Nanobody mutations against a TlpA family reductase

The target was a bacterial TlpA family protein disulfide reductase.

Target sequence: MSLRSWTAALIVGFALSSPALAADKASDFTLRDLAGQEVRLAEQAGKVVVLSFWATWCGPCKEEMPHLSKMYNEKKAAGLVVLSISTDDARSASKVKPFIEKMGYTFPVLLDRESTVIGAYNPSKTLPFTVIVDRQGNIAHVASGYNPGDEVAIAQKVDALLAL

Starting nanobody (both chains numbered sequentially): QVQLVESGGGLVQAGGSLRLSCAASGSVSSILNTGWYRQAPGKERELVAAIDIKDGSTYYADSVKGRFTISRDNAKNTVYLQMNSLKPEDTAVYYCAAPLRGRRDPYWGQGTQVTVSS

A model of the two together, with the target as the first chain:
């Protein structure tokens, strides 16, 4: 018979010190909007930020954008900002402003013409790509691609972060 | 430092009204918005209403639209929540909170109890 007295092995209900697992900080950037004004991610601290990477040639991106616009307009007073980041390169960058104007979108639209910023968040640079950054500047959610209905999960995550 | 002090809570019968106040003091110029939150026992905190300090735009949760009104008095650095047509499910501790420009965490008030009896 084994005499190992670890029956008192109590569950090492090791108090999980939650190590402050290093929160995944969102990589800072500065991009220009359609009017040429600089917008910096770090200056959005205190707000919940949705980073929406898209391009004018991306069909699923354009299906997602009306939902992001509705969410932005409804929730900006609560501290939501949507940063719409076009990855259109020199061949298509001139199509961005006319598209935004035609659709009547009011969220900030930023130009990542060299795809440097999307590359820092998503090295494959596949679109659409969505990142939610909490009020502290940490990545709270990442979504790749878009199917109709996916916007519900995005809105739910935004609501939870706005309540903090 | 910012301090937020809630007041105006109490006991009221269903269908009644209360007005909550959130008075801000200290370094108030960096406040981005003021939000009213509520937490009932055993439930997660929820955002009820918010007002943007810069442009005065407002947000309301669906559960309170048409019944609650948020407003601001800039001279007093005070944000109000007018709560009309109160229901028992509005019973909660109500907190105000203010995220600040460039700060990681919002400042929170101490909370004020609202109890709606049937």
């Amino acid at each position: 018979m084994s005499l190992r007295s670890w029956t008192a092995a109590l569950i090492v209900g090791f108090a999980l010190s939650s190590p402050a697992l290093a929160a995944d900080k969102a990589s800072d950037f500065t991009l220009r909007d359609l009017a040429g004004q600089e917008v910096r991610l770090a200056e959005q601290a205190g707000k919940v930020v949705v980073l929406s990477f898209w391009a004018t040639w991306c069909g699923p991106c354009k299906e997602e954008m009306p939902h992001l616009s509705k969410m932005y307009n409804e929730k900006k007073a609560a501290g939501l900002v949507v940063l719409s980041i076009s990855t259109d390169d020199a061949r298509s960058a001139s199509k961005v402003k006319p598209f935004i104007e035609k659709m009547g979108y009011t969220f900030p639209v930023l130009l990542d013409r060299e795809s440097t910023v999307i590359g820092a968040y998503n090295p494959s640079k596949t679109l659409p790509f969505t990142v939610i950054v909490d009020r502290q500047g940490n990545i709270a959610h990442v979504a790749s691609g878009y199917n109709p209905g996916d916007e519900v999960a995005i809105a739910q995550k935004v609501d939870a972060l706005l309540a903090l | 430092q910012v301090q937020l002090v809630e007041s105006g809570g109490g006991l009221v019968q269903a269908g009644g009204s209360l007005r909550l106040s959130c008075a801000a003091s200290g370094s108030v110029s960096s406040i981005l918005n003021t939000g009213w939150y509520r937490q009932a026992p055993g439930k997660e905190r929820e955002l009820v209403a918010a007002i943007d300090i810069k442009d005065g735009s407002t947000y309301y949760a669906d559960s309170v639209k048409g019944r609650f009104t948020i407003s601001r008095d800039n001279a007093k650095n005070t944000v109000y929540l007018q709560m009309n047509s109160l229901k028992p499910e509005d019973t909660a501790v109500y907190y105000c909170a203010a995220p600040l420009r460039g700060r990681r965490d919002p400042y929170w008030g101490q909370g004020t109890q609202v109890t709606v009896s049937s």

Every structure and every effect on binding described here was a computational prediction, not a measurement.

1. The first mutant carried p.Arg103Tyr in the binder's CDR3, where the arginine only grazed target Ala45, Gly46 and Arg135. Its predicted interaction was far weaker than that of the starting design, which remained the baseline. No reliable pose emerged. A rigid aromatic ring may have been harder to accommodate than a flexible chain, but such faint contacts did not explain so large a loss.

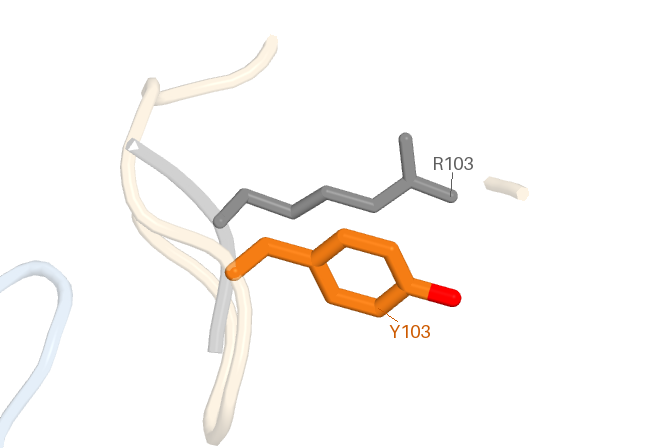
Close-up of p.Arg103Tyr, with the old side chain gray and the new one orange; target residues, blue elsewhere, are too distant to be drawn. In every panel, a dashed line is a polar contact in that particular model; the discussion ignores those that don't recur across predictions.

2. In p.Ser30Arg/p.Arg103Glu/p.Pro106Arg, CDR1 Ser30 had lacked a steady partner, Arg103 had made the faint contacts above, and CDR3 Pro106 had brushed target Arg135, Gln136 and Leu164. Predicted affinity rose, and all three mutations entered the baseline. Arg30 found no partner and Glu103 remained marginal, but Arg106 lay against target Arg135, despite their shared charge, and hydrogen-bonded to the backbone of target Leu164. That reach may have offset the loss of three hydrogen bonds elsewhere, although no mutation could be credited separately.

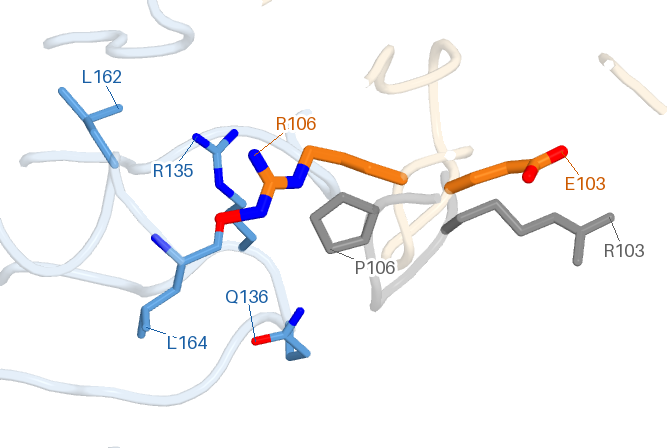
Close-up of p.Arg103Glu/p.Pro106Arg with target Arg135, Gln136, Leu162 and Leu164.

3. The mutation p.Arg104Tyr replaced a CDR3 arginine that rested on target Gln136, close to the positive charge of target Lys25. This binder was predicted to outperform the baseline and took its place. Tyrosine kept the Gln136 contact and also packed on target Ala45. It probably helped by exchanging charge repulsion for a broad, neutral packing surface.

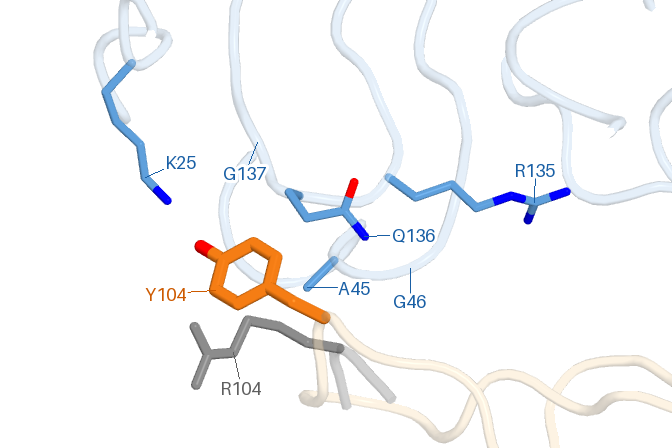
Close-up of p.Arg104Tyr with target Lys25, Ala45 and Gln136.

4. Next came p.Asn33Tyr/p.Tyr104Val/p.Arg106Asp. CDR1 Asn33 had hydrogen-bonded to the backbone of target Ala77, Tyr104 had covered target Ala45 and Gln136, and Arg106 had engaged target Arg135 and Leu164. The combination seemed to hurt predicted binding severely and was dropped. Its pose was uncertain. Aspartate might have complemented target Arg135 in charge, but three established contacts were altered at once, so the cause remained unresolved.

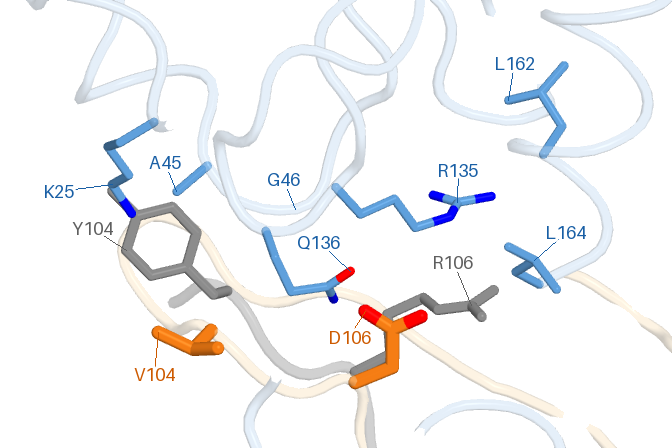
Close-up of p.Tyr104Val/p.Arg106Asp, overlaid on the baseline pose, with target Ala45, Arg135, Gln136 and Leu164.

5. With p.Tyr104Leu, a branched aliphatic chain replaced the ring lying on target Ala45 and Gln136. The modelled interaction was much weaker, and the baseline kept tyrosine. Leucine touched the same two residues, so the contacts alone did not account for the difference. Hydrophobicity was apparently insufficient, and tyrosine's flat shape or hydroxyl may have mattered.

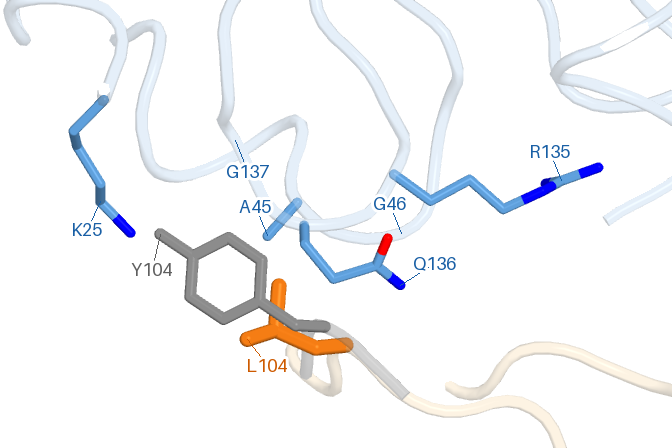
Close-up of p.Tyr104Leu with target Ala45 and Gln136.

6. The mutation p.Asn33Lys changed the amide that bonded to the backbone of target Ala77. Predicted affinity fell sharply, and Asn33 was retained. The mutant could not be placed with confidence. Lysine can also donate hydrogen bonds, but it is longer and charged, and this site probably favored a short, neutral donor.

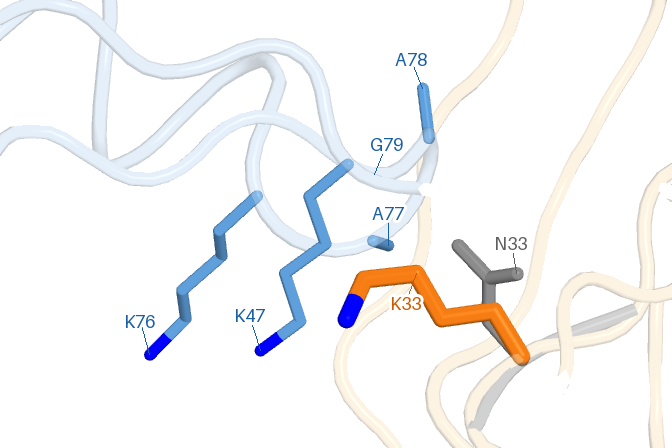
Close-up of p.Asn33Lys, overlaid on the baseline pose, with target Lys76, Ala77 and Ala78.

7. In p.Leu32Ile/p.Leu100Lys/p.Tyr104Phe, CDR1 Leu32 had skimmed target Lys47, CDR3 Leu100 had skimmed target Ala45, and Tyr104 had packed on target Ala45 and Gln136. This binder was predicted to fall far short of the baseline and was discarded. Ile32 remained peripheral and Lys100 had no steady partner. Phe104 kept both packing contacts, added target Arg135 and bonded to Gln136 through its backbone. However, the binder's framework Tyr37 lost a hydrogen bond to target Arg135, which may have outweighed those additions.

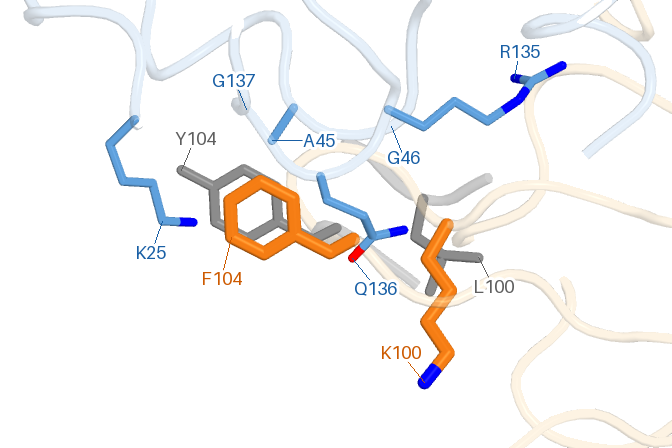
Close-up of p.Leu100Lys/p.Tyr104Phe with target Ala45, Arg135 and Gln136.

8. The mutant p.Ala50Pro/p.Asp52Glu/p.Tyr104Met altered two CDR2 residues, which sat on target Ala78 and Ala77 respectively, and the tyrosine over target Ala45 and Gln136. The set appeared very damaging to computed binding, so the baseline stood. No dependable pose was obtained. Proline could have distorted the strand, glutamate added length and methionine removed the ring, but these effects could not be separated.

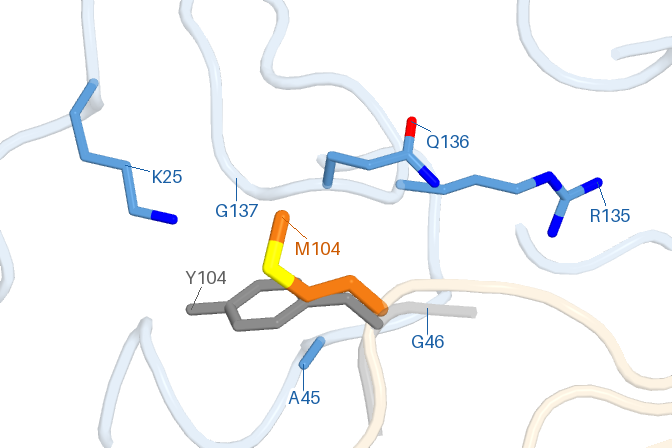
Close-up of p.Tyr104Met, overlaid on the baseline pose, with target Ala45 and Gln136.

9. On its own, p.Tyr104Phe removed just the hydroxyl from the ring contacting target Ala45 and Gln136. The predicted interaction was weaker, and tyrosine stayed. Phenylalanine preserved both contacts and binder Leu47 gained packing on target Leu162, but the bond from binder Tyr37 to target Arg135 disappeared again. The loss was smaller than with leucine, suggesting that both ring and hydroxyl contributed, although no direct partner for the hydroxyl was identified.

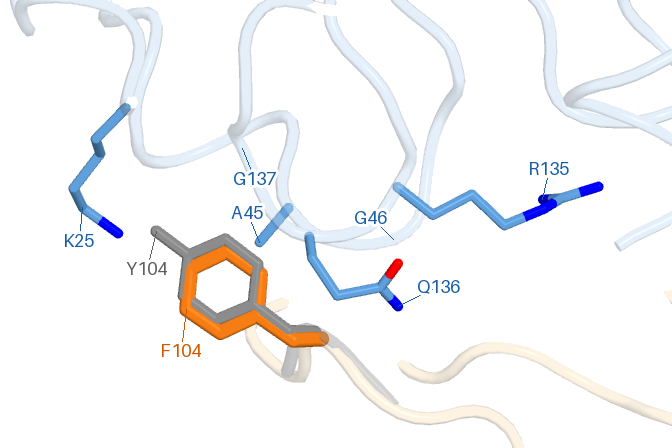
Close-up of p.Tyr104Phe with target Lys25, Ala45 and Gln136.

10. The mutation p.Pro99Leu replaced a CDR3 proline that scarcely reached target Gly46. Predicted affinity rose sharply, and this mutant became the baseline. Leucine packed properly against Gly46. Glycine has no side chain, so its backbone offers a flat patch that a medium-sized nonpolar group can cover. Removing proline's backbone constraint may also have helped the loop settle.

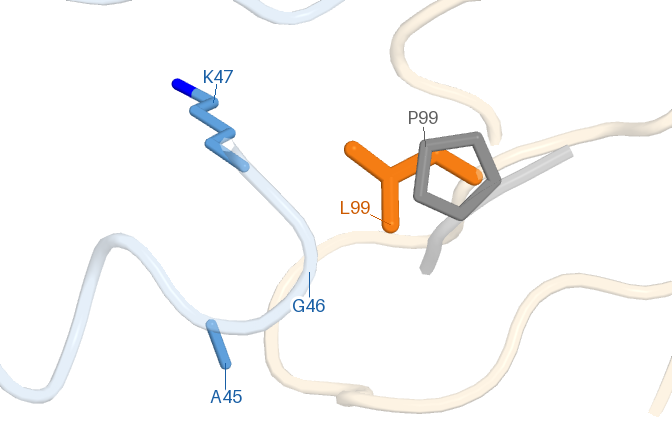
Close-up of p.Pro99Leu with target Ala45, Gly46 and Lys47.

11. In p.Tyr59Gln/p.Leu99His/p.Tyr104Arg, CDR2 Tyr59 had lain on target Lys75 and Ala78, and Leu99 on target Gly46. Tyr104 had added a backbone bond with target Gln136 to its usual packing. The mutant was predicted to underperform the baseline badly and was set aside. Gln59 and His99 bonded to the backbones of target Ala78 and Ala45 respectively, but Arg104 restored the like-charge pairing with target Lys25. Binder Asn33 and Tyr37 also lost their hydrogen bonds, for which the new ones apparently did not compensate.

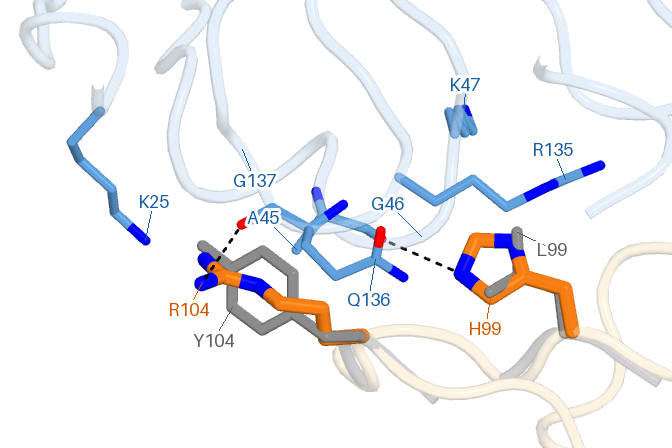
Close-up of p.Leu99His/p.Tyr104Arg with target Lys25, Ala45, Gly46 and Gln136.

12. With p.Ala50Arg, a long cationic chain replaced the methyl group resting on target Ala78. This seemed to harm predicted binding greatly, and alanine was kept. There was no trustworthy pose. Two alanines in contact imply closely spaced backbones, probably with too little room for arginine.

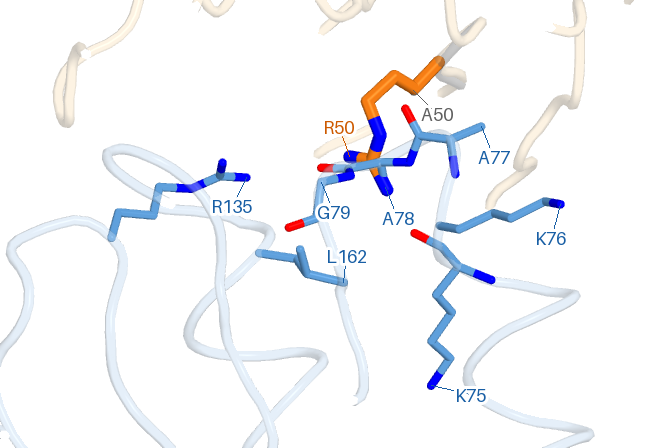
Close-up of p.Ala50Arg, overlaid on the baseline pose, with target Lys75, Ala77 and Ala78.

13. The mutant p.Leu99Asn/p.Tyr104Phe/p.Arg106Leu changed the CDR3 residues facing target Gly46, Ala45 with Gln136, and Arg135 with Leu164, respectively. Its computed interaction was far weaker, leaving the baseline unchanged. Asn99 exchanged packing for a bond to the Gly46 backbone, while Phe104 and Leu106 kept their packing but lost their hydrogen bonds. Binder Arg45 gained a bond to the backbone of target Ala163, but binder Asn33 and Tyr37 lost theirs to target Ala77 and Arg135. These combined losses probably outweighed the removal of a like charge at 106.

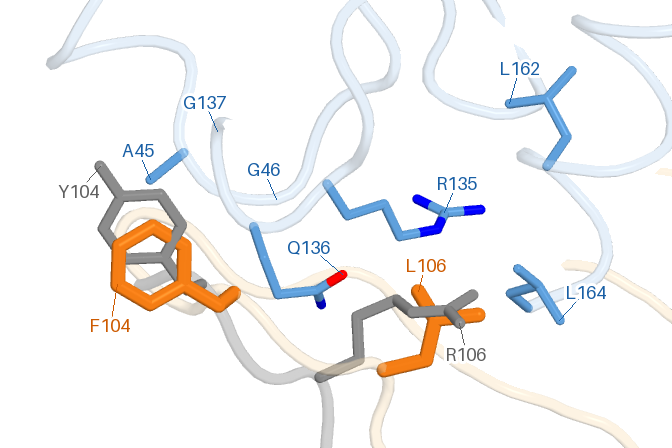
Close-up of p.Tyr104Phe/p.Arg106Leu with target Ala45, Arg135, Gln136 and Leu164.

14. The mutation p.Leu99Tyr enlarged the side chain covering target Gly46. Predicted affinity dropped steeply, and leucine stayed. Tyrosine still covered Gly46, packed on target Arg135, and hydrogen-bonded to both Arg135 and the backbone of target Leu164. Binder Arg106 also gained packing on Leu164, but binder Tyr37 lost its bond to Arg135. The larger ring may have competed with Tyr37 for that partner, so additional contacts did not amount to a better fit.

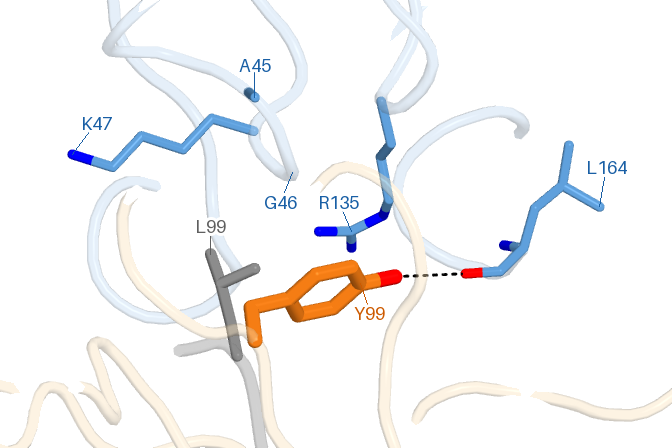
Close-up of p.Leu99Tyr with target Gly46, Arg135 and Leu164.

15. In p.Tyr59Leu/p.Leu99Thr/p.Gly102Pro, Tyr59 had packed on target Lys75 and Ala78, Leu99 had covered target Gly46, and CDR3 Gly102 had grazed target Ala45. This binder trailed the baseline by a wide predicted margin and was not kept. Its placement was unreliable. Two packing groups had shrunk and a flexible loop residue had stiffened, any of which could have contributed.

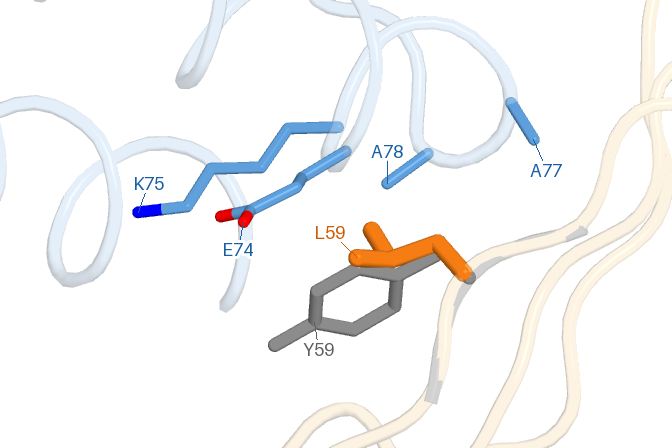
Close-up of p.Tyr59Leu, overlaid on the baseline pose, with target Lys75 and Ala78.

16. The mutation p.Arg106Lys conserved the charge of the residue that packed on target Arg135 and bonded to the backbone of target Leu164. It seemed to hurt predicted binding, and arginine remained. Lysine kept the Leu164 bond and stayed near Arg135, but no longer packed on it, and binder Tyr37 lost its bond there. Flat guanidinium groups can stack despite their charge, so lysine may have kept the repulsion without that compensation.

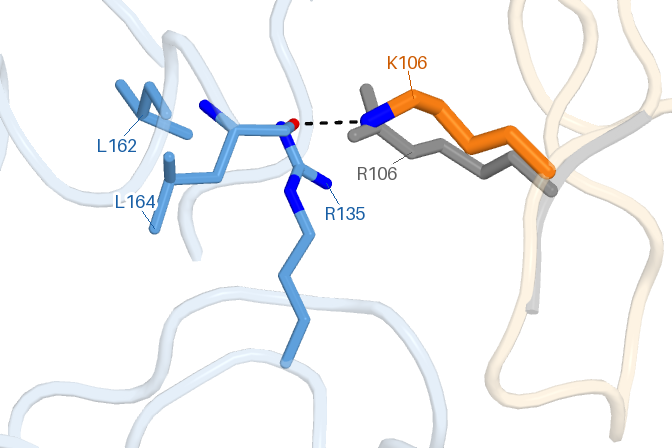
Close-up of p.Arg106Lys with target Arg135, Leu162 and Leu164.

17. With p.Asp52Ile, a branched hydrophobic residue replaced the aspartate against target Ala77. The modelled interaction was much weaker, and Asp52 was retained. No convincing pose was found. Although its partner was nonpolar, aspartate may have suited the site through its compactness, its charge near the target's lysines, or its support of the CDR2 turn.

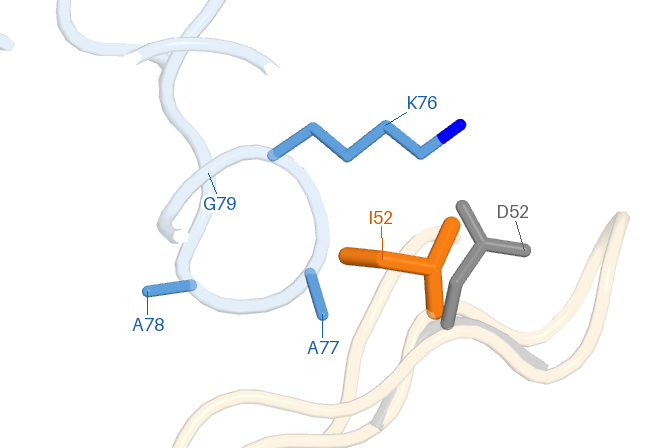
Close-up of p.Asp52Ile, overlaid on the baseline pose, with target Lys76, Ala77 and Ala78.

18. The mutant p.Asn33Tyr/p.Asp52Leu/p.Leu99His changed both residues contacting target Ala77 and the leucine over target Gly46. Predicted affinity fell heavily, and the baseline held. The pose was again uncertain. Crowding near Ala77 was plausible, given the single mutants at 33 and 52, but His99 could also have contributed.

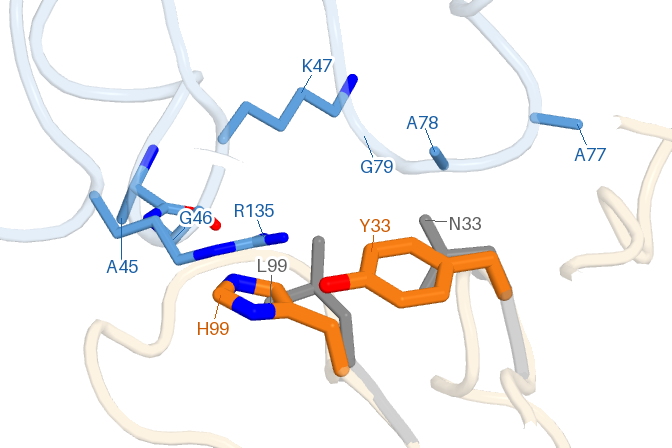
Close-up of p.Asn33Tyr/p.Leu99His, overlaid on the baseline pose, with target Gly46, Ala77 and Ala78.

The best design overall was mutant 10, carrying p.Ser30Arg/p.Pro99Leu/p.Arg103Glu/p.Arg104Tyr/p.Pro106Arg. Its interface was modelled with confidence, and its predicted binding was far better than that of the starting nanobody.

Final sequence: QVQLVESGGGLVQAGGSLRLSCAASGSVSRILNTGWYRQAPGKERELVAAIDIKDGSTYYADSVKGRFTISRDNAKNTVYLQMNSLKPEDTAVYYCAALLRGEYDRYWGQGTQVTVSS

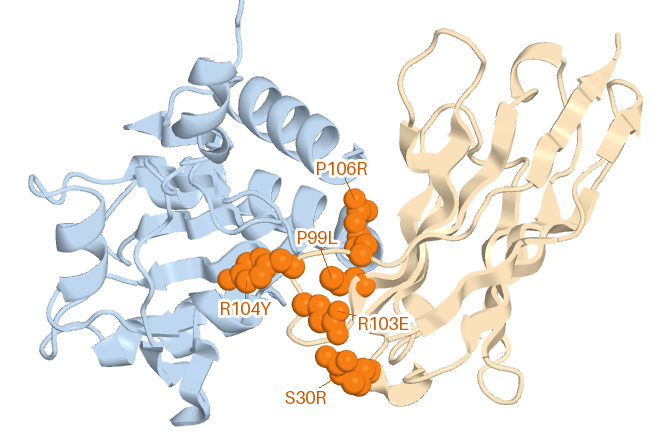
The whole final complex, with the target pale blue, the binder pale orange and side chains that differ from the start as orange spheres.

In CDR3, the predictions favored a medium-sized nonpolar leucine at 99 over target Gly46, a tyrosine at 104 across target Ala45 and Gln136, and an arginine at 106 reaching target Arg135 and Leu164. Against target Ala77 and Ala78, they favored compact binder residues: the neutral donor Asn33, the small Ala50 and the polar Asp52.

Binder Tyr59, never changed alone, packed on target Lys75 and Ala78, while the untested Asp105 bonded to target Gln136. Framework Tyr37 engaged target Arg135, Leu162 and Ala163, and the loss of its Arg135 bond repeatedly accompanied weaker predicted binding.

The predictions argued against long charged chains at 33 and 50, a branched hydrophobe at 52, tyrosine at 99 or (in the starting design) 103, and a positive charge at 104 beside target Lys25. Even conservative replacements of Tyr104 and Arg106 were disfavored.